Antibody variants against a PilZ domain-containing protein

The target is a PilZ domain-containing protein from Sphingomonadales, possibly a single domain of it. The site consists mainly of strands and adjoining loops, mixing arginines with hydrophobic side chains.

Target sequence: MQDHHSLGAARRATRLKLFEPVLLRVQGLPVRAHLLDLSMTGALAHSDSPPQVGDHVVIEASALSVAGRVMWVRAKRFGVHFDLPLPQFTVDRVVRGD

Starting antibody Fv: VH: QVQLVQSGAEVKKPGASVKVSCKASGYISIYDDINWMRQAPGQGLEWMGWIDLSNGVTTYADKFQGRVTFTLDTSISTAYMELSRLRSDDTAVYYCAREKLTIVSKVVDKWGQGTLVTVSS VL: DVVMTQSPLSLPVTLGQPASISCRSSQSLELFLGKQALHWYLQKPGQSPQLLIYLASNRAWGVPDRFSGSGSGTDFTLKISRVEAEDVGVYYCMQDDGDTLTFGQGTKLEIK

Every structure and outcome here is a computed prediction, with no affinity measurement behind it. HC and LC mark the binder's heavy and light chains, and numbering is sequential along each chain. Each candidate is compared with the baseline, the best design so far.

1. Problem: HC E99 forms a salt bridge with target R74, and HC S105 grazes target W72; both sit in CDR-H3. What happens to predicted affinity when HC E99W and HC S105F are introduced? Solution: Predicted affinity falls, and the baseline stays. No reliable pose emerges. The lost charge pair or the added bulk could be responsible.

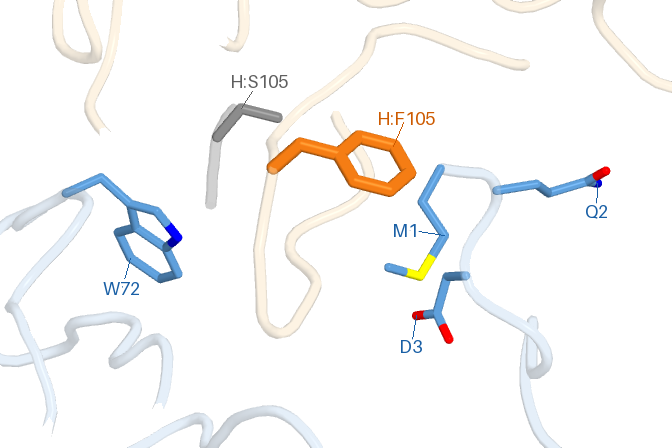
HC S105F beside target M1, Q2, D3 and W72, with the old side chain gray, the new one orange and target residues blue. These views use one predicted model apiece and draw its polar contacts as dashes; the discussion ignores those that don't recur across predictions.

2. Problem: LC F32, in CDR-L1, rests against target R69 and M71. Comment on whether LC F32A favours or disfavours predicted binding. Solution: It strongly favours predicted binding and joins the baseline. Alanine reaches the same target residues, suggesting that the ring is bulkier than this spot comfortably allows.

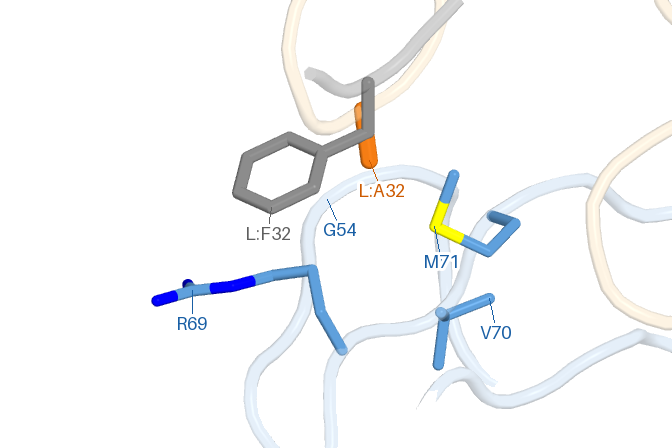
LC F32A with target G54, R69, V70 and M71.

3. Problem: LC L55, in CDR-L2, has no stable target contact, and LC L101, in CDR-L3, only brushes target R74. If the budget covers only predicted improvements, does LC L55G with LC L101V qualify? Solution: It does not; predicted binding drops sharply, and both leucines stay. The pose is uncertain, and the old contacts explain little. Perhaps one or both leucines support the binding loops.

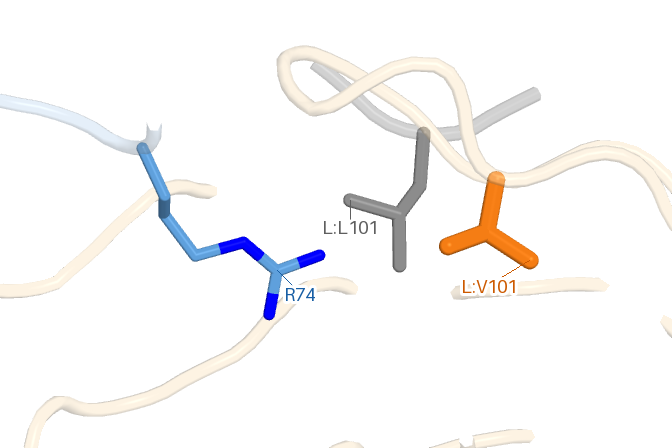
LC L101V with target R74.

4. Problem: In CDR-H3, HC E99 pairs with target R74, while HC L101 lies against target W72 and R77. Would HC E99D with HC L101Q be a step backward? Solution: Yes, modelled binding worsens greatly, and neither is kept. The candidate cannot be placed with confidence. The shorter acid may struggle to reach the arginine, or polar glutamine may cover the tryptophan less well than leucine.

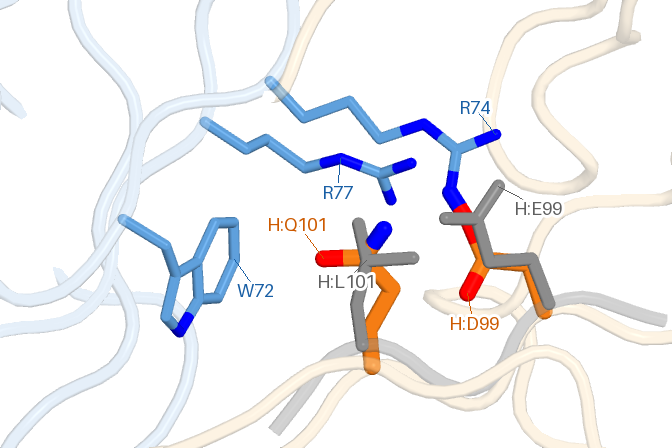
HC L101Q and HC E99D with target W72, R74 and R77.

5. Problem: HC D52, in CDR-H2, leans on target R77 and forms a salt bridge with it. Is the HC D52N candidate expected to bind worse? Solution: No, it is expected to bind about equally, so the baseline stands. Asparagine still touches the arginine without the salt bridge. The pose shifts and the LC G98 backbone gains a hydrogen bond to target R74, which may compensate.

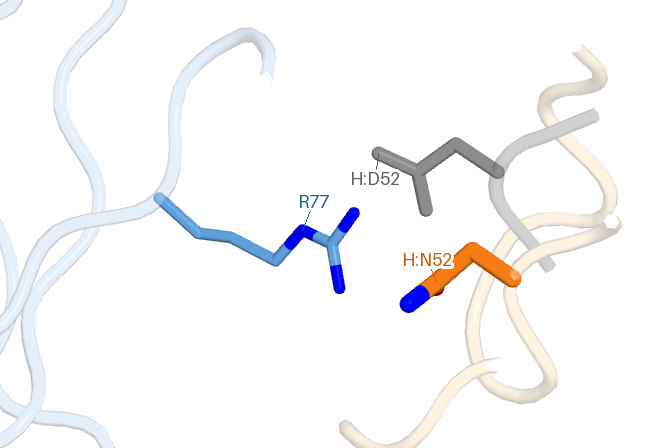
HC D52N with target R77.

6. Problem: LC D96, in CDR-L3, forms a salt bridge with target R74. What happens to computed affinity with LC D96T? Solution: Computed affinity falls, and the replacement is dropped. Threonine hardly reaches the arginine. Losing the charge may matter in this baseline, or the branched side chain may suit the loop poorly. A hydrogen bond gained between the LC G98 backbone and target R74 apparently does not make up the difference.

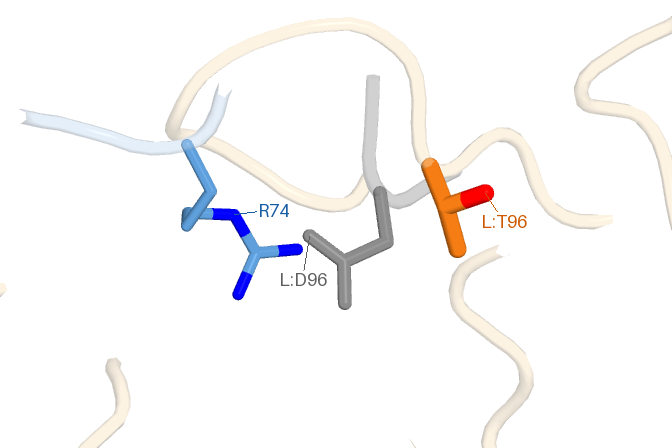
LC D96T with target R74.

7. Problem: HC I103, in CDR-H3, contacts target G42, A43 and H81, and its backbone hydrogen-bonds to target W72. Does HC I103Y favour or disfavour predicted binding? Solution: It favours predicted binding by a wide margin and is carried forward. Tyrosine keeps that packing, extends it to target T41 and V80, and hydrogen-bonds to T41. Its backbone now bonds to that of target V80 in place of W72, while HC V104 settles against target H81. The gain may come from the reseated loop as much as from the ring.

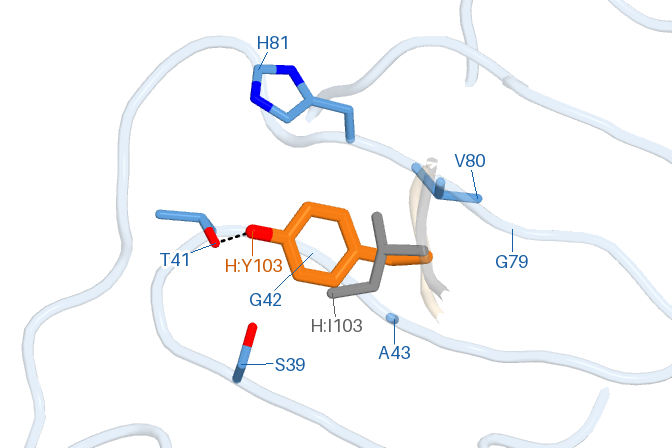
HC I103Y with target T41, G42, A43, V80 and H81.

8. Problem: HC D52 pairs with target R77, and HC Y103 covers target T41, G42, A43, V80 and H81. Does HC D52E with HC Y103S merit a budget reserved for predicted gains? Solution: It does not; predicted binding is flat, and the baseline is unchanged. Glutamate preserves the salt bridge, and serine retains target G42, A43 and the backbone bond to V80. Elsewhere, HC I30 loses target K17 and LC D99 loses its bond to target A75. The ring seems dispensable, although the replacements could be offsetting each other.

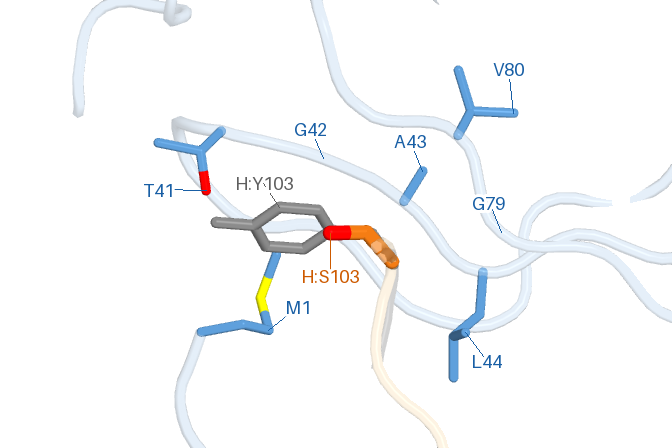
HC Y103S with target T41, G42, A43, L44 and V80.

9. Problem: HC Y103 hydrogen-bonds to target T41 and, through its backbone, to V80; LC D96 pairs with target R74. Would HC Y103S with LC D96N be a step backward? Solution: No, it is a predicted step forward, and both enter the baseline. Serine keeps the backbone bond and lies against target G42 and A43, while asparagine only skims target R74. These reduced contacts do not explain the gain, and neither replacement can take sole credit. Evidently this combination needs neither the ring nor that salt bridge.

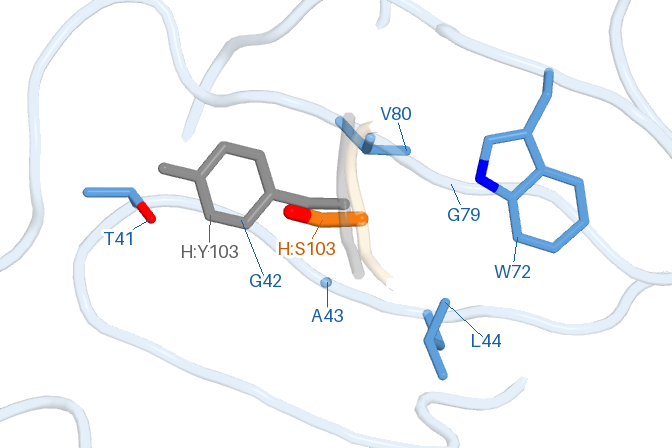
HC Y103S with target T41, G42, A43, W72 and V80.

10. Problem: LC A32 touches target R69 and M71. Is the LC A32S candidate predicted to bind worse? Solution: No, predicted binding is about equal, and alanine stays. Serine keeps target M71 and hydrogen-bonds to the backbones of target G54 and V70, while HC Y31 loses contact with target K17. The new bonds may only repay the cost of removing water from the hydroxyl.

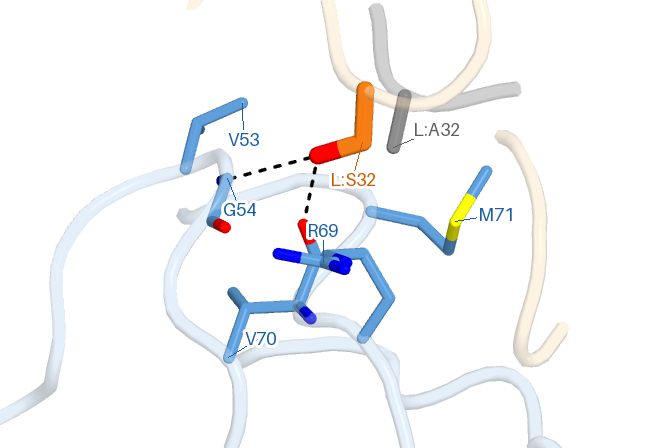
LC A32S with target G54, R69, V70 and M71.

11. Problem: HC V104, in CDR-H3, sits against target H81. What happens to modelled affinity with HC V104F? Solution: Modelled affinity holds steady, so valine remains. Phenylalanine reaches target M71 as well as H81. There appears to be room for a ring but little reward for it.

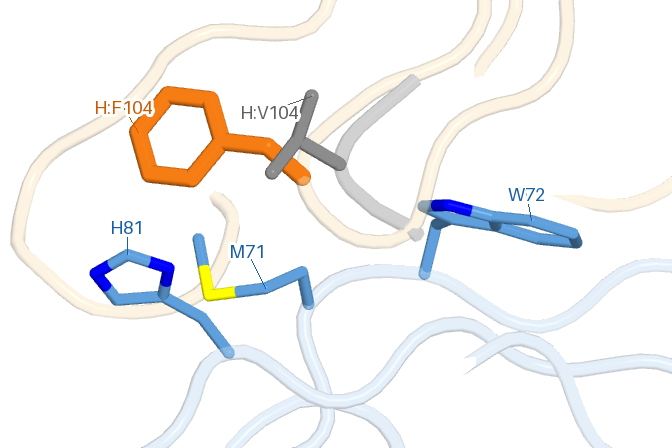
HC V104F with target M71, W72 and H81.

12. Problem: HC S103 contacts target G42 and A43 and shares a backbone bond with V80; LC A32 touches target R69 and M71. Comment on whether HC S103T with LC A32H favours predicted binding. Solution: The pair strongly disfavours predicted binding and is set aside. The old contacts survive, histidine adds target G54, HC W50 gains target A75, and LC K35 gains target M71, so contacts do not explain the drop. Histidine may crowd its site, as phenylalanine seems to. Threonine, branched near the backbone like the earlier isoleucine, may also strain CDR-H3.

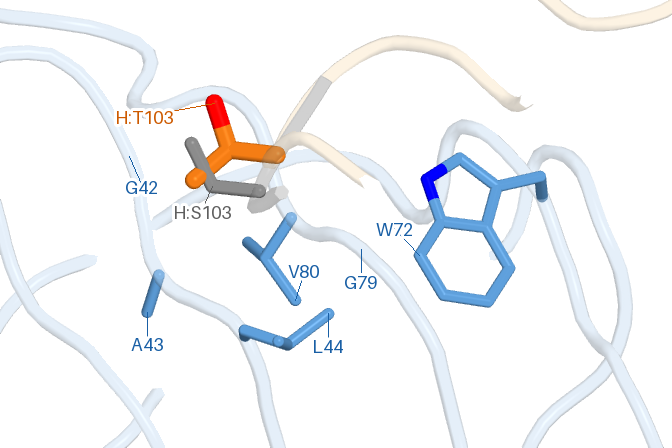
HC S103T with target G42, A43, W72 and V80.

13. Problem: HC Y31, in CDR-H1, lies against target K17 and L36 and hydrogen-bonds to the backbone of target L18. With funds only for predicted improvements, does HC Y31F qualify? Solution: It does not; computed binding is level, and tyrosine stays. Phenylalanine lacks the hydrogen bond and nestles among target L18, L36, D37 and L44. Hydrophobic contact plausibly makes up for the missing hydroxyl.

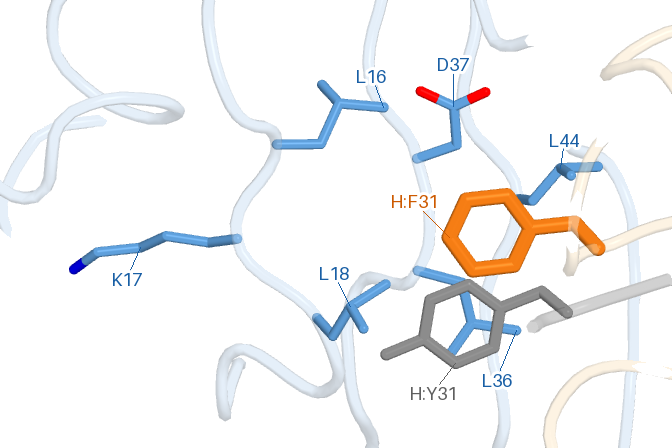
HC Y31F with target K17, L18, L36, D37 and L44.

14. Problem: LC N96 makes only glancing contact with target R74. Would LC N96R be a step backward? Solution: Yes, predicted binding is far worse, and asparagine is retained. With no dependable pose, the cause is uncertain, but a long, positive side chain could crowd and repel the target arginine.

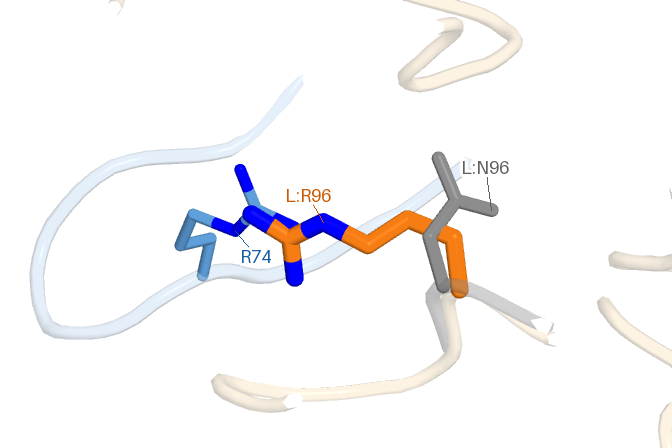
LC N96R laid onto the baseline's pose, with target R74.

15. Problem: LC W61, in CDR-L2, has no lasting contact with the target. Is the LC W61Q candidate expected to bind worse? Solution: No, expected binding is much the same, and the baseline holds. Glutamine makes no consistent contact either, so the position probably contributes little to the interface.

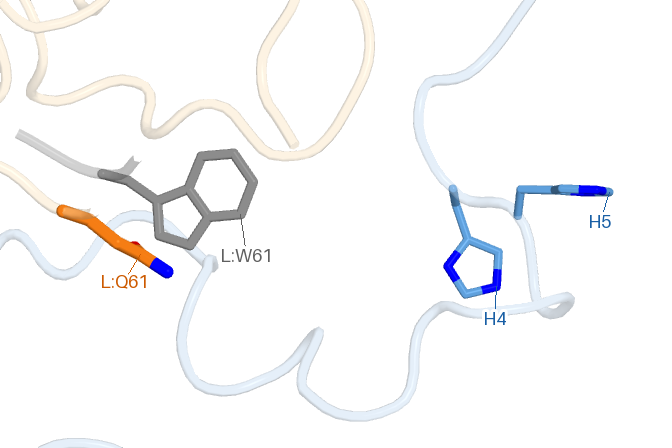
LC W61Q with target H4 and H5.

16. Problem: HC K100, in CDR-H3, just brushes target M1. What does HC K100Q do to predicted affinity? Solution: Predicted affinity holds steady, and lysine stays. Glutamine has no persistent target contact, suggesting that neither the charge nor the marginal touch matters much.

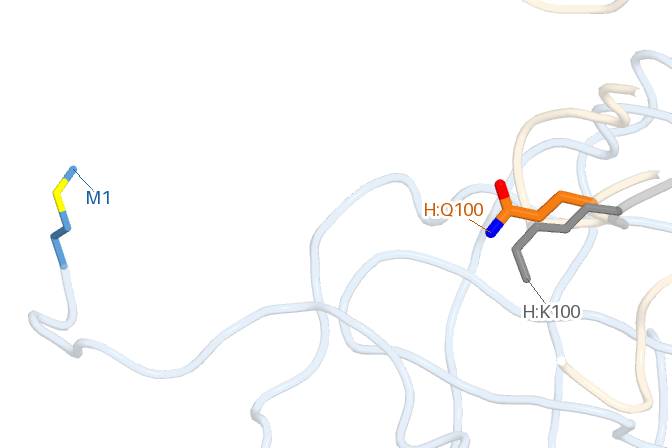
HC K100Q with target M1.

17. Problem: The backbone of HC T102, in CDR-H3, hydrogen-bonds to target W72. Does HC T102M favour or disfavour modelled binding? Solution: It heavily disfavours modelled binding and is not kept. The pose moves and methionine finds no stable contact. HC S103 loses its backbone bond to target V80, and HC Y31 leaves target K17. Threonine probably helps shape the loop so that its backbone meets the target.

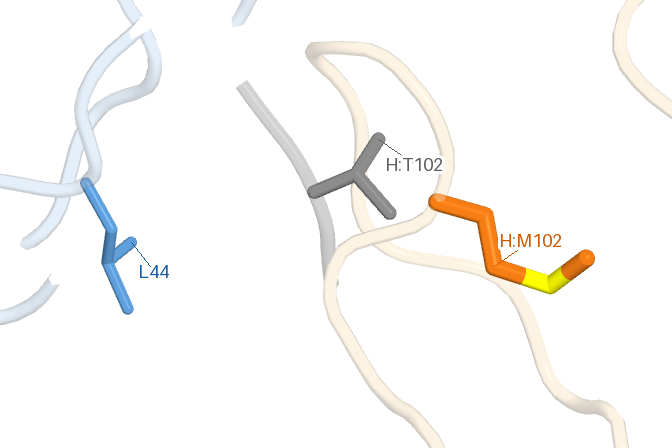
HC T102M with target L44.

The best design of the series is candidate 9, which carries HC I103S, LC F32A and LC D96N. It has a confidently modelled interface and is predicted to bind far better than the start.

Final sequence: VH: QVQLVQSGAEVKKPGASVKVSCKASGYISIYDDINWMRQAPGQGLEWMGWIDLSNGVTTYADKFQGRVTFTLDTSISTAYMELSRLRSDDTAVYYCAREKLTSVSKVVDKWGQGTLVTVSS VL: DVVMTQSPLSLPVTLGQPASISCRSSQSLELALGKQALHWYLQKPGQSPQLLIYLASNRAWGVPDRFSGSGSGTDFTLKISRVEAEDVGVYYCMQNDGDTLTFGQGTKLEIK

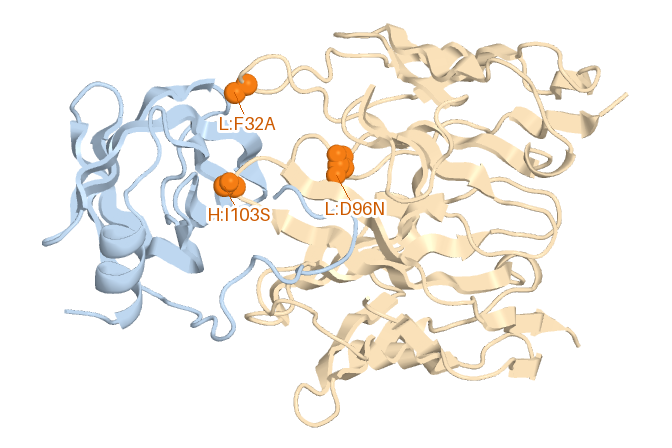
The whole final complex, with the target pale blue, the binder pale orange and side chains that differ from the start as orange spheres.

The predictions favour a binder that meets target R74 and R77 with acids, here HC D33, HC E99 and HC D52, although the last tolerates asparagine. They also favour a CDR-H3 that places HC L101 against target W72 and makes backbone bonds from HC T102 to target W72 and from HC position 103 to target V80. Tyrosine suits that position, as does serine in the combinations tried. LC position 32 does best with a small side chain beside target M71, and HC position 31 accepts either tyrosine or phenylalanine near target L36. LC position 96 accepts asparagine alongside HC S103.

The predictions argue against a ring at LC position 32, threonine or arginine at LC position 96, and methionine at HC position 102. Replacing HC E99, HC L101, HC S105, LC L55 or LC L101 also looks risky, though that evidence comes only from paired replacements.